# A nanobody interface with a Paraburkholderia fungorum helix-turn-helix domain protein

Target sequence: MAATNAAVMVAALTAILQRLPGNSARRQRERLLLALSVFGSVTTVEATHFLDIMDPRARVCELRKRRYQIATVSVPRATECCAI

Starting nanobody: QVQLVESGGGSVQAGGSLRLSCAASGTTDGINLMGWFRQAPGKEREGVAALITAFGFTYYADSVKGRFTVSLDNAKNTVYLQMNSLKPEDTALYYCAAARRVSGLQLSPSSYDYWGQGTQVTVSA

Computed backbone of the complex, before any changes:
């Protein structure tokens, strides 16, 4: 269950980075939005490790200014960004 | 509100092929998981095939690997199940299912939000 979902998550995030490469804030926001659209949430660790996003909190701040509905929540051993 | 309508079921002899279609309508924006399930009389509903739409990732039950192929036509909001080398054991009512988010196992019915009414597939010896 969780392990299978984790493997699917990693494969999808890797595919997102390959599909939407680049270091710009715009490209990082695009990668984050796609991940959120498919899974509903992504941890900051997942965003940094698999989506190549140095500062996920900054990208979320920028997305909220653009009227996207994204919540930030703390979970055990992680911080999670959730589409609402 | 999403509506799913299956078609393409019917009777075929063992070794034959059928192609099922599932047309999705309504508020289909944000559907990210689509799957096929089947239920034979006296048995529990089981996952057959699934597809994560954004990436084209596919998942199959072991009993159908190599024989069945799931695919998607984005332009028509239609998912297909190509069933080759059919066996009498494949006889069942086949359901299309969809979900907005990928949140569980792809071949588990609990992972899906919307369901079709089903189309009958009968494979005779």
């Amino acid at each position: 269950m969780a392990a299978t979902n984790a493997a699917v998550m990693v494969a999808a995030l890797t595919a997102i980075l390959q599909r939407l490469p680049g270091n710009s804030a715009r490209r990082q926001r695009e990668r984050l939005l796609l991940a959120l659209s498919v899974f509903g949430s992504v941890t900051t660790v997942e965003a940094t490790h698999f989506l190549d996003i140095m500062d996920p909190r900054a990208r979320v701040c920028e997305l909220r200014k653009r009227r996207y509905q994204i919540a930030t929540v703390s979970v055990p051993r992680a911080t999670e960004c959730c589409a609402i | 509100q999403v509506q799913l309508v299956e078609s393409g079921g019917g009777s075929v002899q063992a070794g034959g092929s059928l192609r099922l279609s599932c047309a999705a309508s309504g508020t289909t924006d944000g559907i990210n998981l689509m799957g096929w399930f089947r239920q034979a009389p006296g048995k529990e509903r089981e996952g057959v095939a699934a597809l994560i739409t954004a990436f084209g990732f596919t998942y199959y039950a072991d009993s159908v690997k190599g024989r069945f192929t799931v695919s998607l036509d984005n332009a028509k909001n239609t998912v297909y199940l190509q069933m080759n080398s059919l066996k009498p054991e494949d006889t069942a009512l086949y359901y299309c299912a969809a979900a907005r988010r990928v949140s569980g196992l792809q071949l588990s019915p609990s992972s899906y939000d919307y369901w079709g009414q089903g189309t009958q597939v009968t494979v005779s010896a």

The site on this helix-turn-helix domain protein includes a largely nonpolar helical face (Val8, Ala11, Ala12, Ala15, Ile16) with Arg19 at one end. Beside it lie Leu34, the stretch from Ser37 to Gly40, and the target's N-terminal residues. All structures and binding effects here are computed and have not been tested by experiment. Nanobody residues are numbered sequentially along the chain, and every replacement is made in the nanobody.

## CDR2, its neighbours and the helical face

The first variant is Ile52Phe + Phe55Tyr. In CDR2, Ile52 only grazes target Val8 and Val38, while Phe55 lies against target Ala12, Ala15, Ile16 and Val38. Predicted binding is much weaker than for the starting design, and no reliable pose emerges. The added ring may crowd the interface, or the tyrosine hydroxyl may suit its nonpolar surroundings poorly.

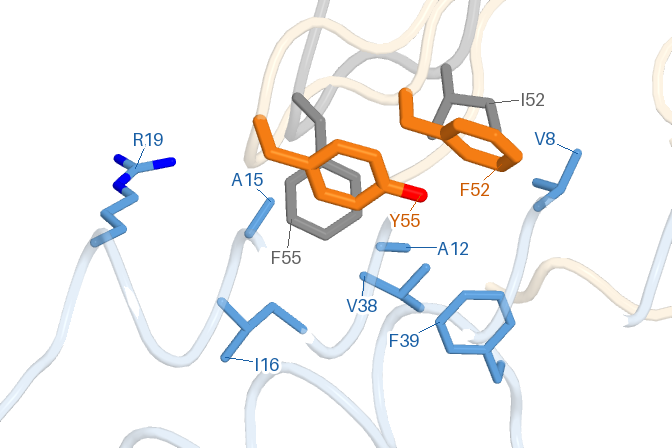
Ile52Phe + Phe55Tyr near target Val8, Ala12, Ile16 and Val38, with old side chains gray, new ones orange and target residues blue. Here and below, any dashes link polar atoms that lie close in one sampled model; the text follows the consensus of the predictions, so the two can differ.

Phe55Asp + Tyr59Trp changes the same phenylalanine along with a tyrosine that rests on target Val8. Computed binding goes down sharply, and the nanobody cannot be placed with confidence. Burying a carboxylate among nonpolar groups is usually costly, although the larger ring at 59 may contribute.

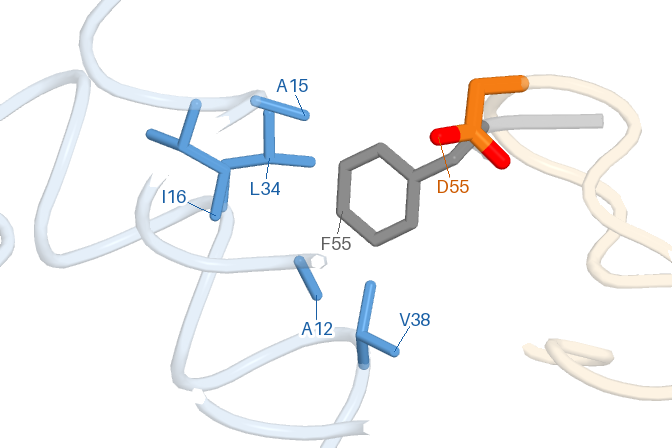
Phe55Asp, overlaid on the earlier pose, with target Ala12, Ala15, Ile16 and Val38.

In Asn32Ile + Ile52Val, the marginal Ile52 is shortened, and CDR1 gives up an asparagine that hydrogen-bonds to the backbone of target Ser37 and touches Val38. The pair is computed to be strongly unfavorable. With no dependable pose, the cause is open, though a branched side chain may fit poorly at 32.

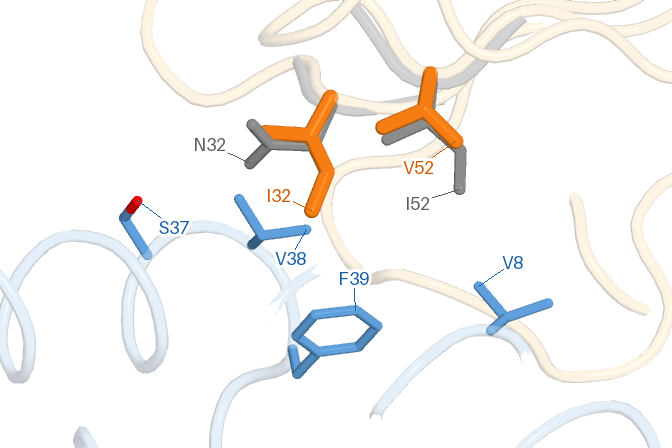
Asn32Ile + Ile52Val, overlaid on the earlier pose, with target Val8, Ser37 and Val38.

Asn32Ile + Leu105Gly repeats that CDR1 replacement and removes a CDR3 side chain that meets target Met1 and Thr4. The modelled interaction gets far weaker, and its geometry is uncertain. Suspicion falls on the recurring isoleucine, but glycine could also loosen CDR3.

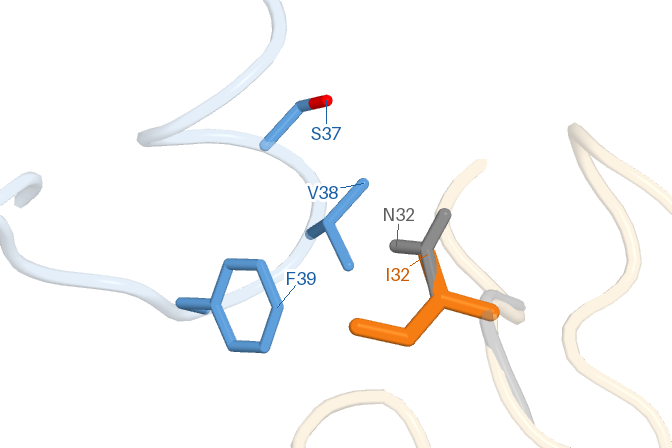
Asn32Ile, overlaid on the earlier pose, with target Ser37, Val38 and Phe39.

Phe55Leu + Phe57His alters both CDR2 rings on the helical face, where Phe57 covers target Ala11 and Ala12. This is predicted to impair binding severely, leaving no trustworthy pose. Small alanines expose a shallow surface that phenyl rings may cover better than leucine or the more polar histidine. The starting design remains the running best.

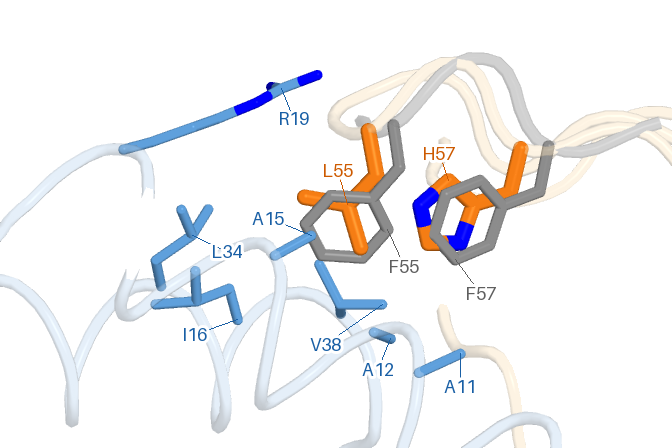
Phe55Leu + Phe57His with target Ala11, Ala12, Ala15 and Ile16.

## The surface from Arg19 to Gly40

Ala54Glu + Arg101Phe involves a CDR2 alanine whose backbone hydrogen-bonds to target Arg19 and a CDR3 arginine lying against target Phe39 and Gly40. Predicted binding is stronger, and both replacements enter the running best. Glu54 keeps the backbone bond, adds a salt bridge to Arg19, and reaches target Leu34 and Val38. Phe101 spreads across target Ser37, Phe39, Gly40 and Ile84, while nanobody Val102 loses some packing against Val38. Charge pairing and broader nonpolar coverage are both plausible sources of the gain.

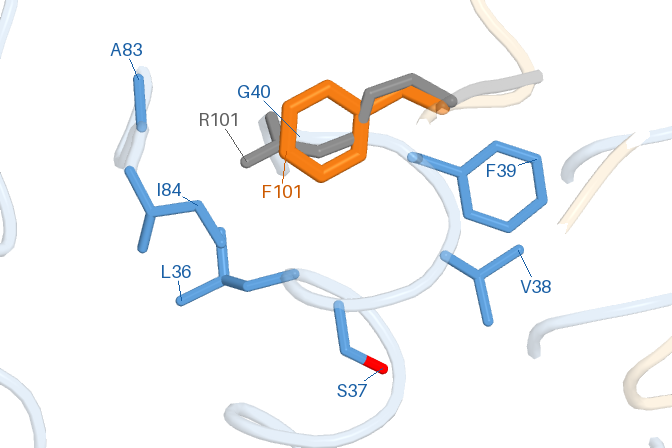
Arg101Phe with target Ser37, Phe39, Gly40 and Ile84.

Next comes Phe55Arg + Val102Trp. Phe55 now also touches target Arg19, and Val102 makes a backbone-to-backbone hydrogen bond with target Val38 while contacting Phe39. Computed binding drops steeply, with no well-defined complex. Arginine would bring positive charge to a nonpolar patch beside Arg19, and tryptophan may be too large for 102.

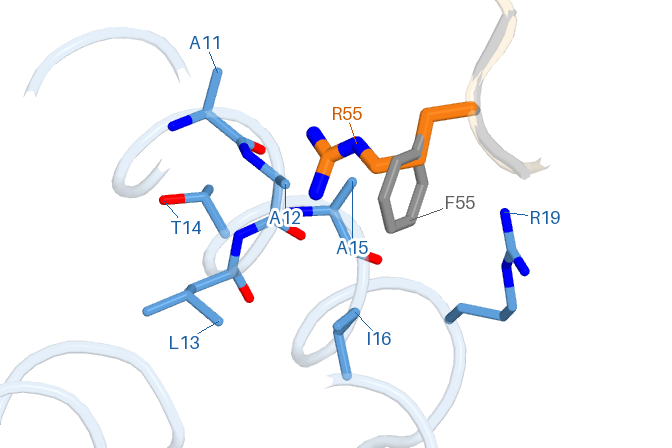
Phe55Arg, overlaid on the earlier pose, with target Ala12, Ala15, Ile16 and Arg19.

Phe57Asp + Val102Leu exchanges the ring over target Ala11 and Ala12 and lengthens the valine beside target Phe39. The result is computed to be highly unfavorable, and the placement is unresolved. Aspartate is a poor chemical match for alanine methyl groups, so even the modest change to leucine cannot be judged separately.

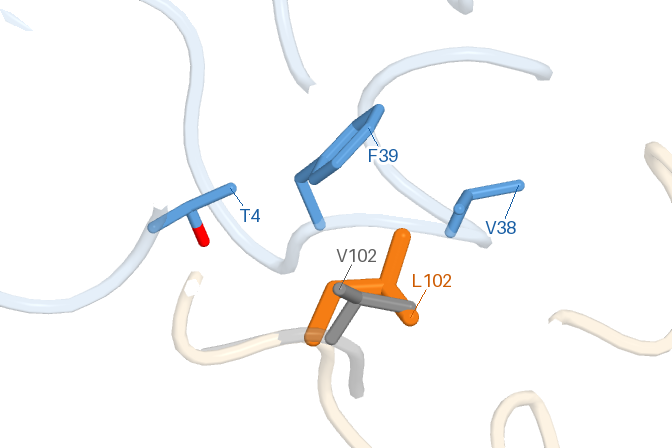
Val102Leu, overlaid on the earlier pose, with target Thr4, Val38 and Phe39.

## CDR3 and the target's N-terminal region

Ser103Val + Gly104Arg replaces CDR3 residues that have no persistent contact with the target. Relative to the running best, predicted binding is far weaker. Val103 remains unengaged, but Arg104 forms a backbone hydrogen bond to target Asn5 and a salt bridge with target Glu46. Elsewhere, Glu54 loses target Leu34, while Phe57 and Val102 gain a little packing. These contacts do not explain the decline; the loop may need glycine's flexibility at 104.

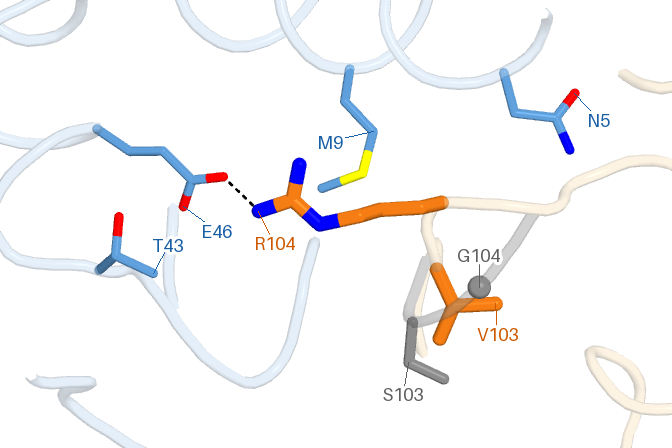
Ser103Val + Gly104Arg with target Asn5, Met9 and Glu46, the old binder overlaid on the new pose.

Ser103Trp + Gln106Phe puts aromatics in place of the free serine and a glutamine that brushes target Thr4 and Val8. The modelled interaction weakens greatly. Trp103 scarcely reaches target Phe39, whereas Phe106 settles against target Asn5 and Val8. Nanobody Phe57 also gains Val8, but Tyr59 loses it, and CDR3 picks up contacts with target Ala2 and Asn5. The rearrangement around Val8 may be costly, though the cause is unclear.

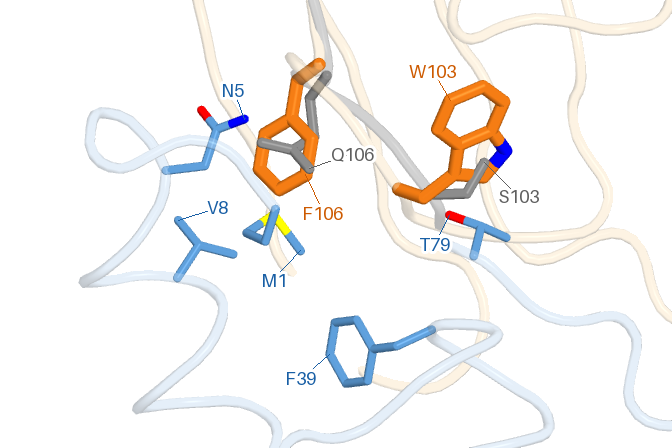
Ser103Trp + Gln106Phe with target Asn5, Val8 and Phe39, the old binder overlaid on the new pose.

Asn32Gly + Ser103Arg removes the side chain bonded to the backbone of target Ser37 and lengthens the unengaged serine. The combination is predicted to improve binding and becomes the running best. Gly32 makes no lasting contact, while Arg103 hydrogen-bonds to the backbone of target Phe39. Arginine's reach and hydrogen-bond donors may supply what serine, valine and tryptophan lack here, though glycine could share the credit. The Asn32 bond is dispensable in this setting, so its loss alone is a doubtful explanation for the isoleucine variants.

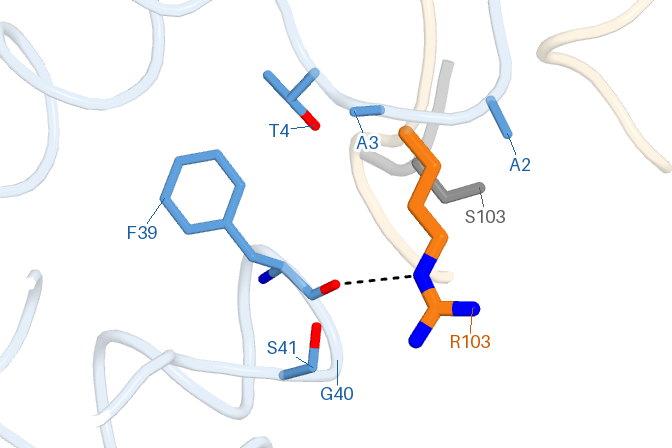
Ser103Arg with target Thr4, Phe39, Gly40 and Ser41.

## The CDR2 and CDR3 contacts around Val38

Phe55Ile + Gly104Met changes the ring between the target's helical face and Val38, together with a glycine that now skims target residues 2 to 5. Computed binding goes down by a wide margin, and the pose shifts. Ile55 meets target Ala12, Ile16 and Leu34 and bonds through its backbone to Arg19, but leaves Ala15 and Val38. Met104 touches target Asn5. Despite new contacts from Ile52 and Glu54, the Arg19 salt bridge disappears and Phe57 loses target Ala12. Hydrophobicity alone may be insufficient at 55, although losing Gly104 could also drive the shift.

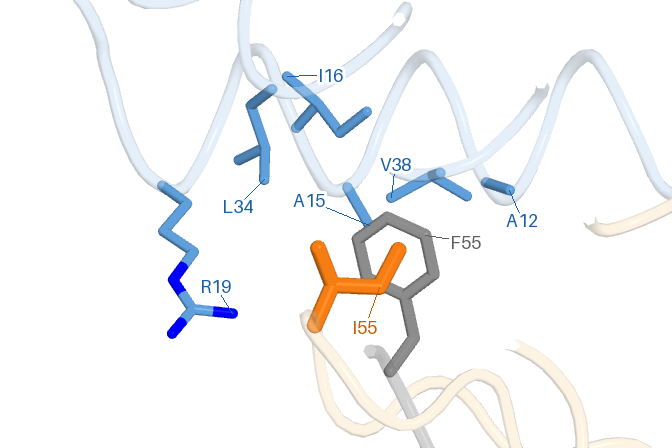
Phe55Ile with target Ala12, Ile16, Arg19, Leu34 and Val38.

Glu54Lys + Arg100Lys reverses the charge paired with target Arg19 and replaces a CDR3 arginine in light contact with target Ser37, Val38 and Ile84. This is computed to be very unfavorable. Lys54 keeps the backbone bond and the Val38 contact and adds a hydrogen bond to Ser37, but loses the salt bridge and Leu34. Lys100 stays peripheral, so placing a positive charge near Arg19 is the likelier problem.

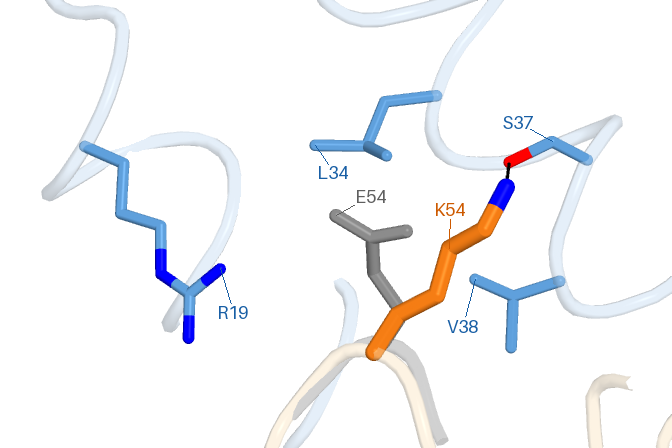
Glu54Lys with target Arg19, Leu34, Ser37 and Val38.

Phe57Ser + Arg103Gly takes away the ring over target Ala11 and Ala12 and the side chain bonded to the backbone of target Phe39. Predicted binding is much weaker, and no credible arrangement is found. The small residues probably cannot maintain either contact.

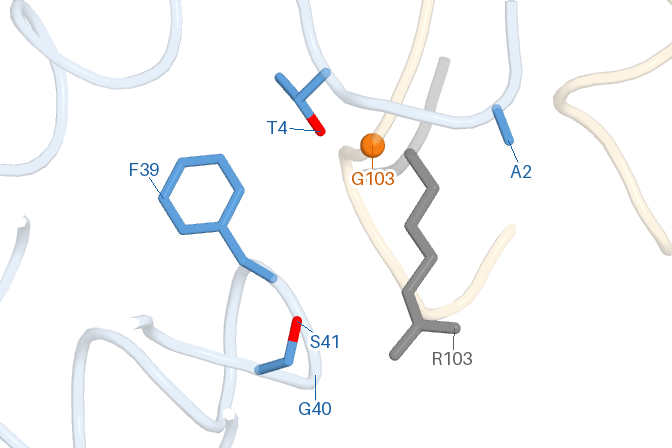
Arg103Gly, overlaid on the earlier pose, with target Thr4, Phe39 and Gly40.

Glu54Ile + Val102Trp replaces the salt-bridging glutamate and a valine that now touches target Val38 and Phe39, with backbone bonds to Thr4 and Val38. The modelled interaction gets considerably weaker. Ile54 retains only its backbone bond to target Arg19. Trp102 keeps the Val38 bond and Phe39 contact and reaches target Val8 and Ala12, but loses the Thr4 bond. Arg103 gains contacts, while Phe57 loses target Ala11 and Gln106 loses target Val8. The bulky indole may displace its neighbours, compounding the loss of the salt bridge.

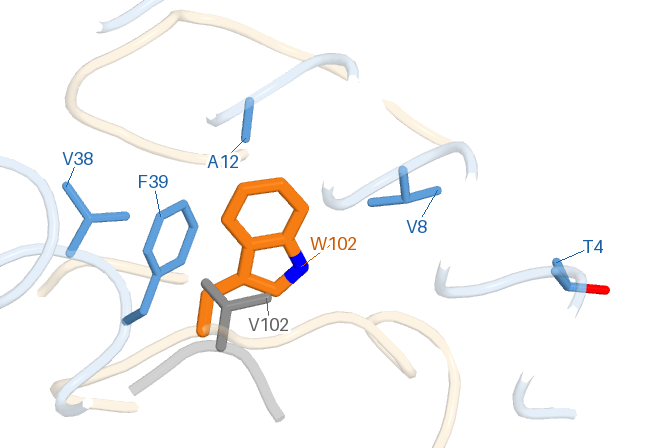
Val102Trp with target Val8, Ala12, Val38 and Phe39.

Phe101Ala + Val102Ser trims the adjacent CDR3 side chains that together cover target Ser37 through Gly40. The pair is predicted to impair binding heavily, and the complex has no convincing pose. Alanine and serine could in principle preserve the backbone bonds, which points to lost nonpolar packing as a likely cause.

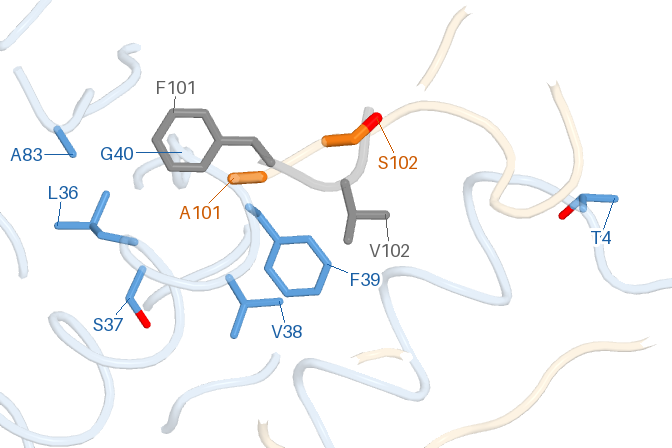
Phe101Ala + Val102Ser with target Ser37, Val38, Phe39 and Gly40.

## The complete interface

The best design overall carries Asn32Gly + Ala54Glu + Arg101Phe + Ser103Arg. Its predicted binding is much stronger than that of the starting nanobody, and its interface is modelled with confidence.

Final nanobody: QVQLVESGGGSVQAGGSLRLSCAASGTTDGIGLMGWFRQAPGKEREGVAALITEFGFTYYADSVKGRFTVSLDNAKNTVYLQMNSLKPEDTALYYCAAARFVRGLQLSPSSYDYWGQGTQVTVSA

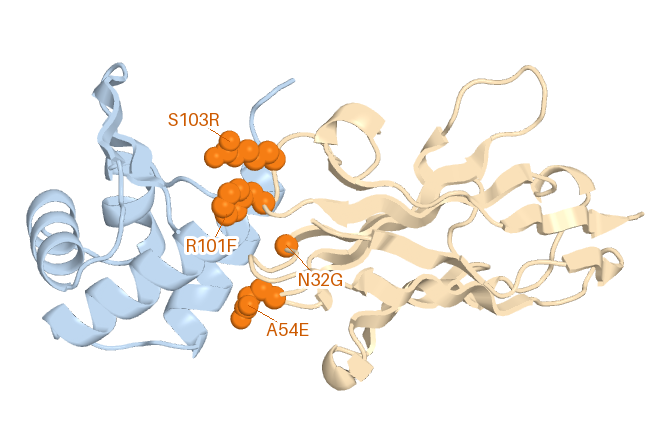
The final complex, with the target pale blue, the nanobody pale orange and side chains that differ from the start as orange spheres.

Because every variant pairs its replacements, preferences at single positions remain inferences. In CDR2, the predictions favor phenylalanines at 55 and 57 over the target's alanine-rich helical face, and glutamate at 54 opposite target Arg19. Tyr59 and CDR3's Gln106 complete the contact with target Val8. In CDR3, they favor an aromatic ring at 101 against target Phe39 and Gly40, a compact valine at 102 with its backbone bonded to target Val38, and arginine at 103 reaching the Phe39 backbone. Glycine appears suitable at 32 and 104.

The predictions argue against polar, charged or aliphatic substitutes for Phe55, polar ones for Phe57, positive charge near target Arg19, isoleucine at 32, and larger or more polar residues at 102. They also give little support to added bulk at 104 or 106, even where it creates new contacts.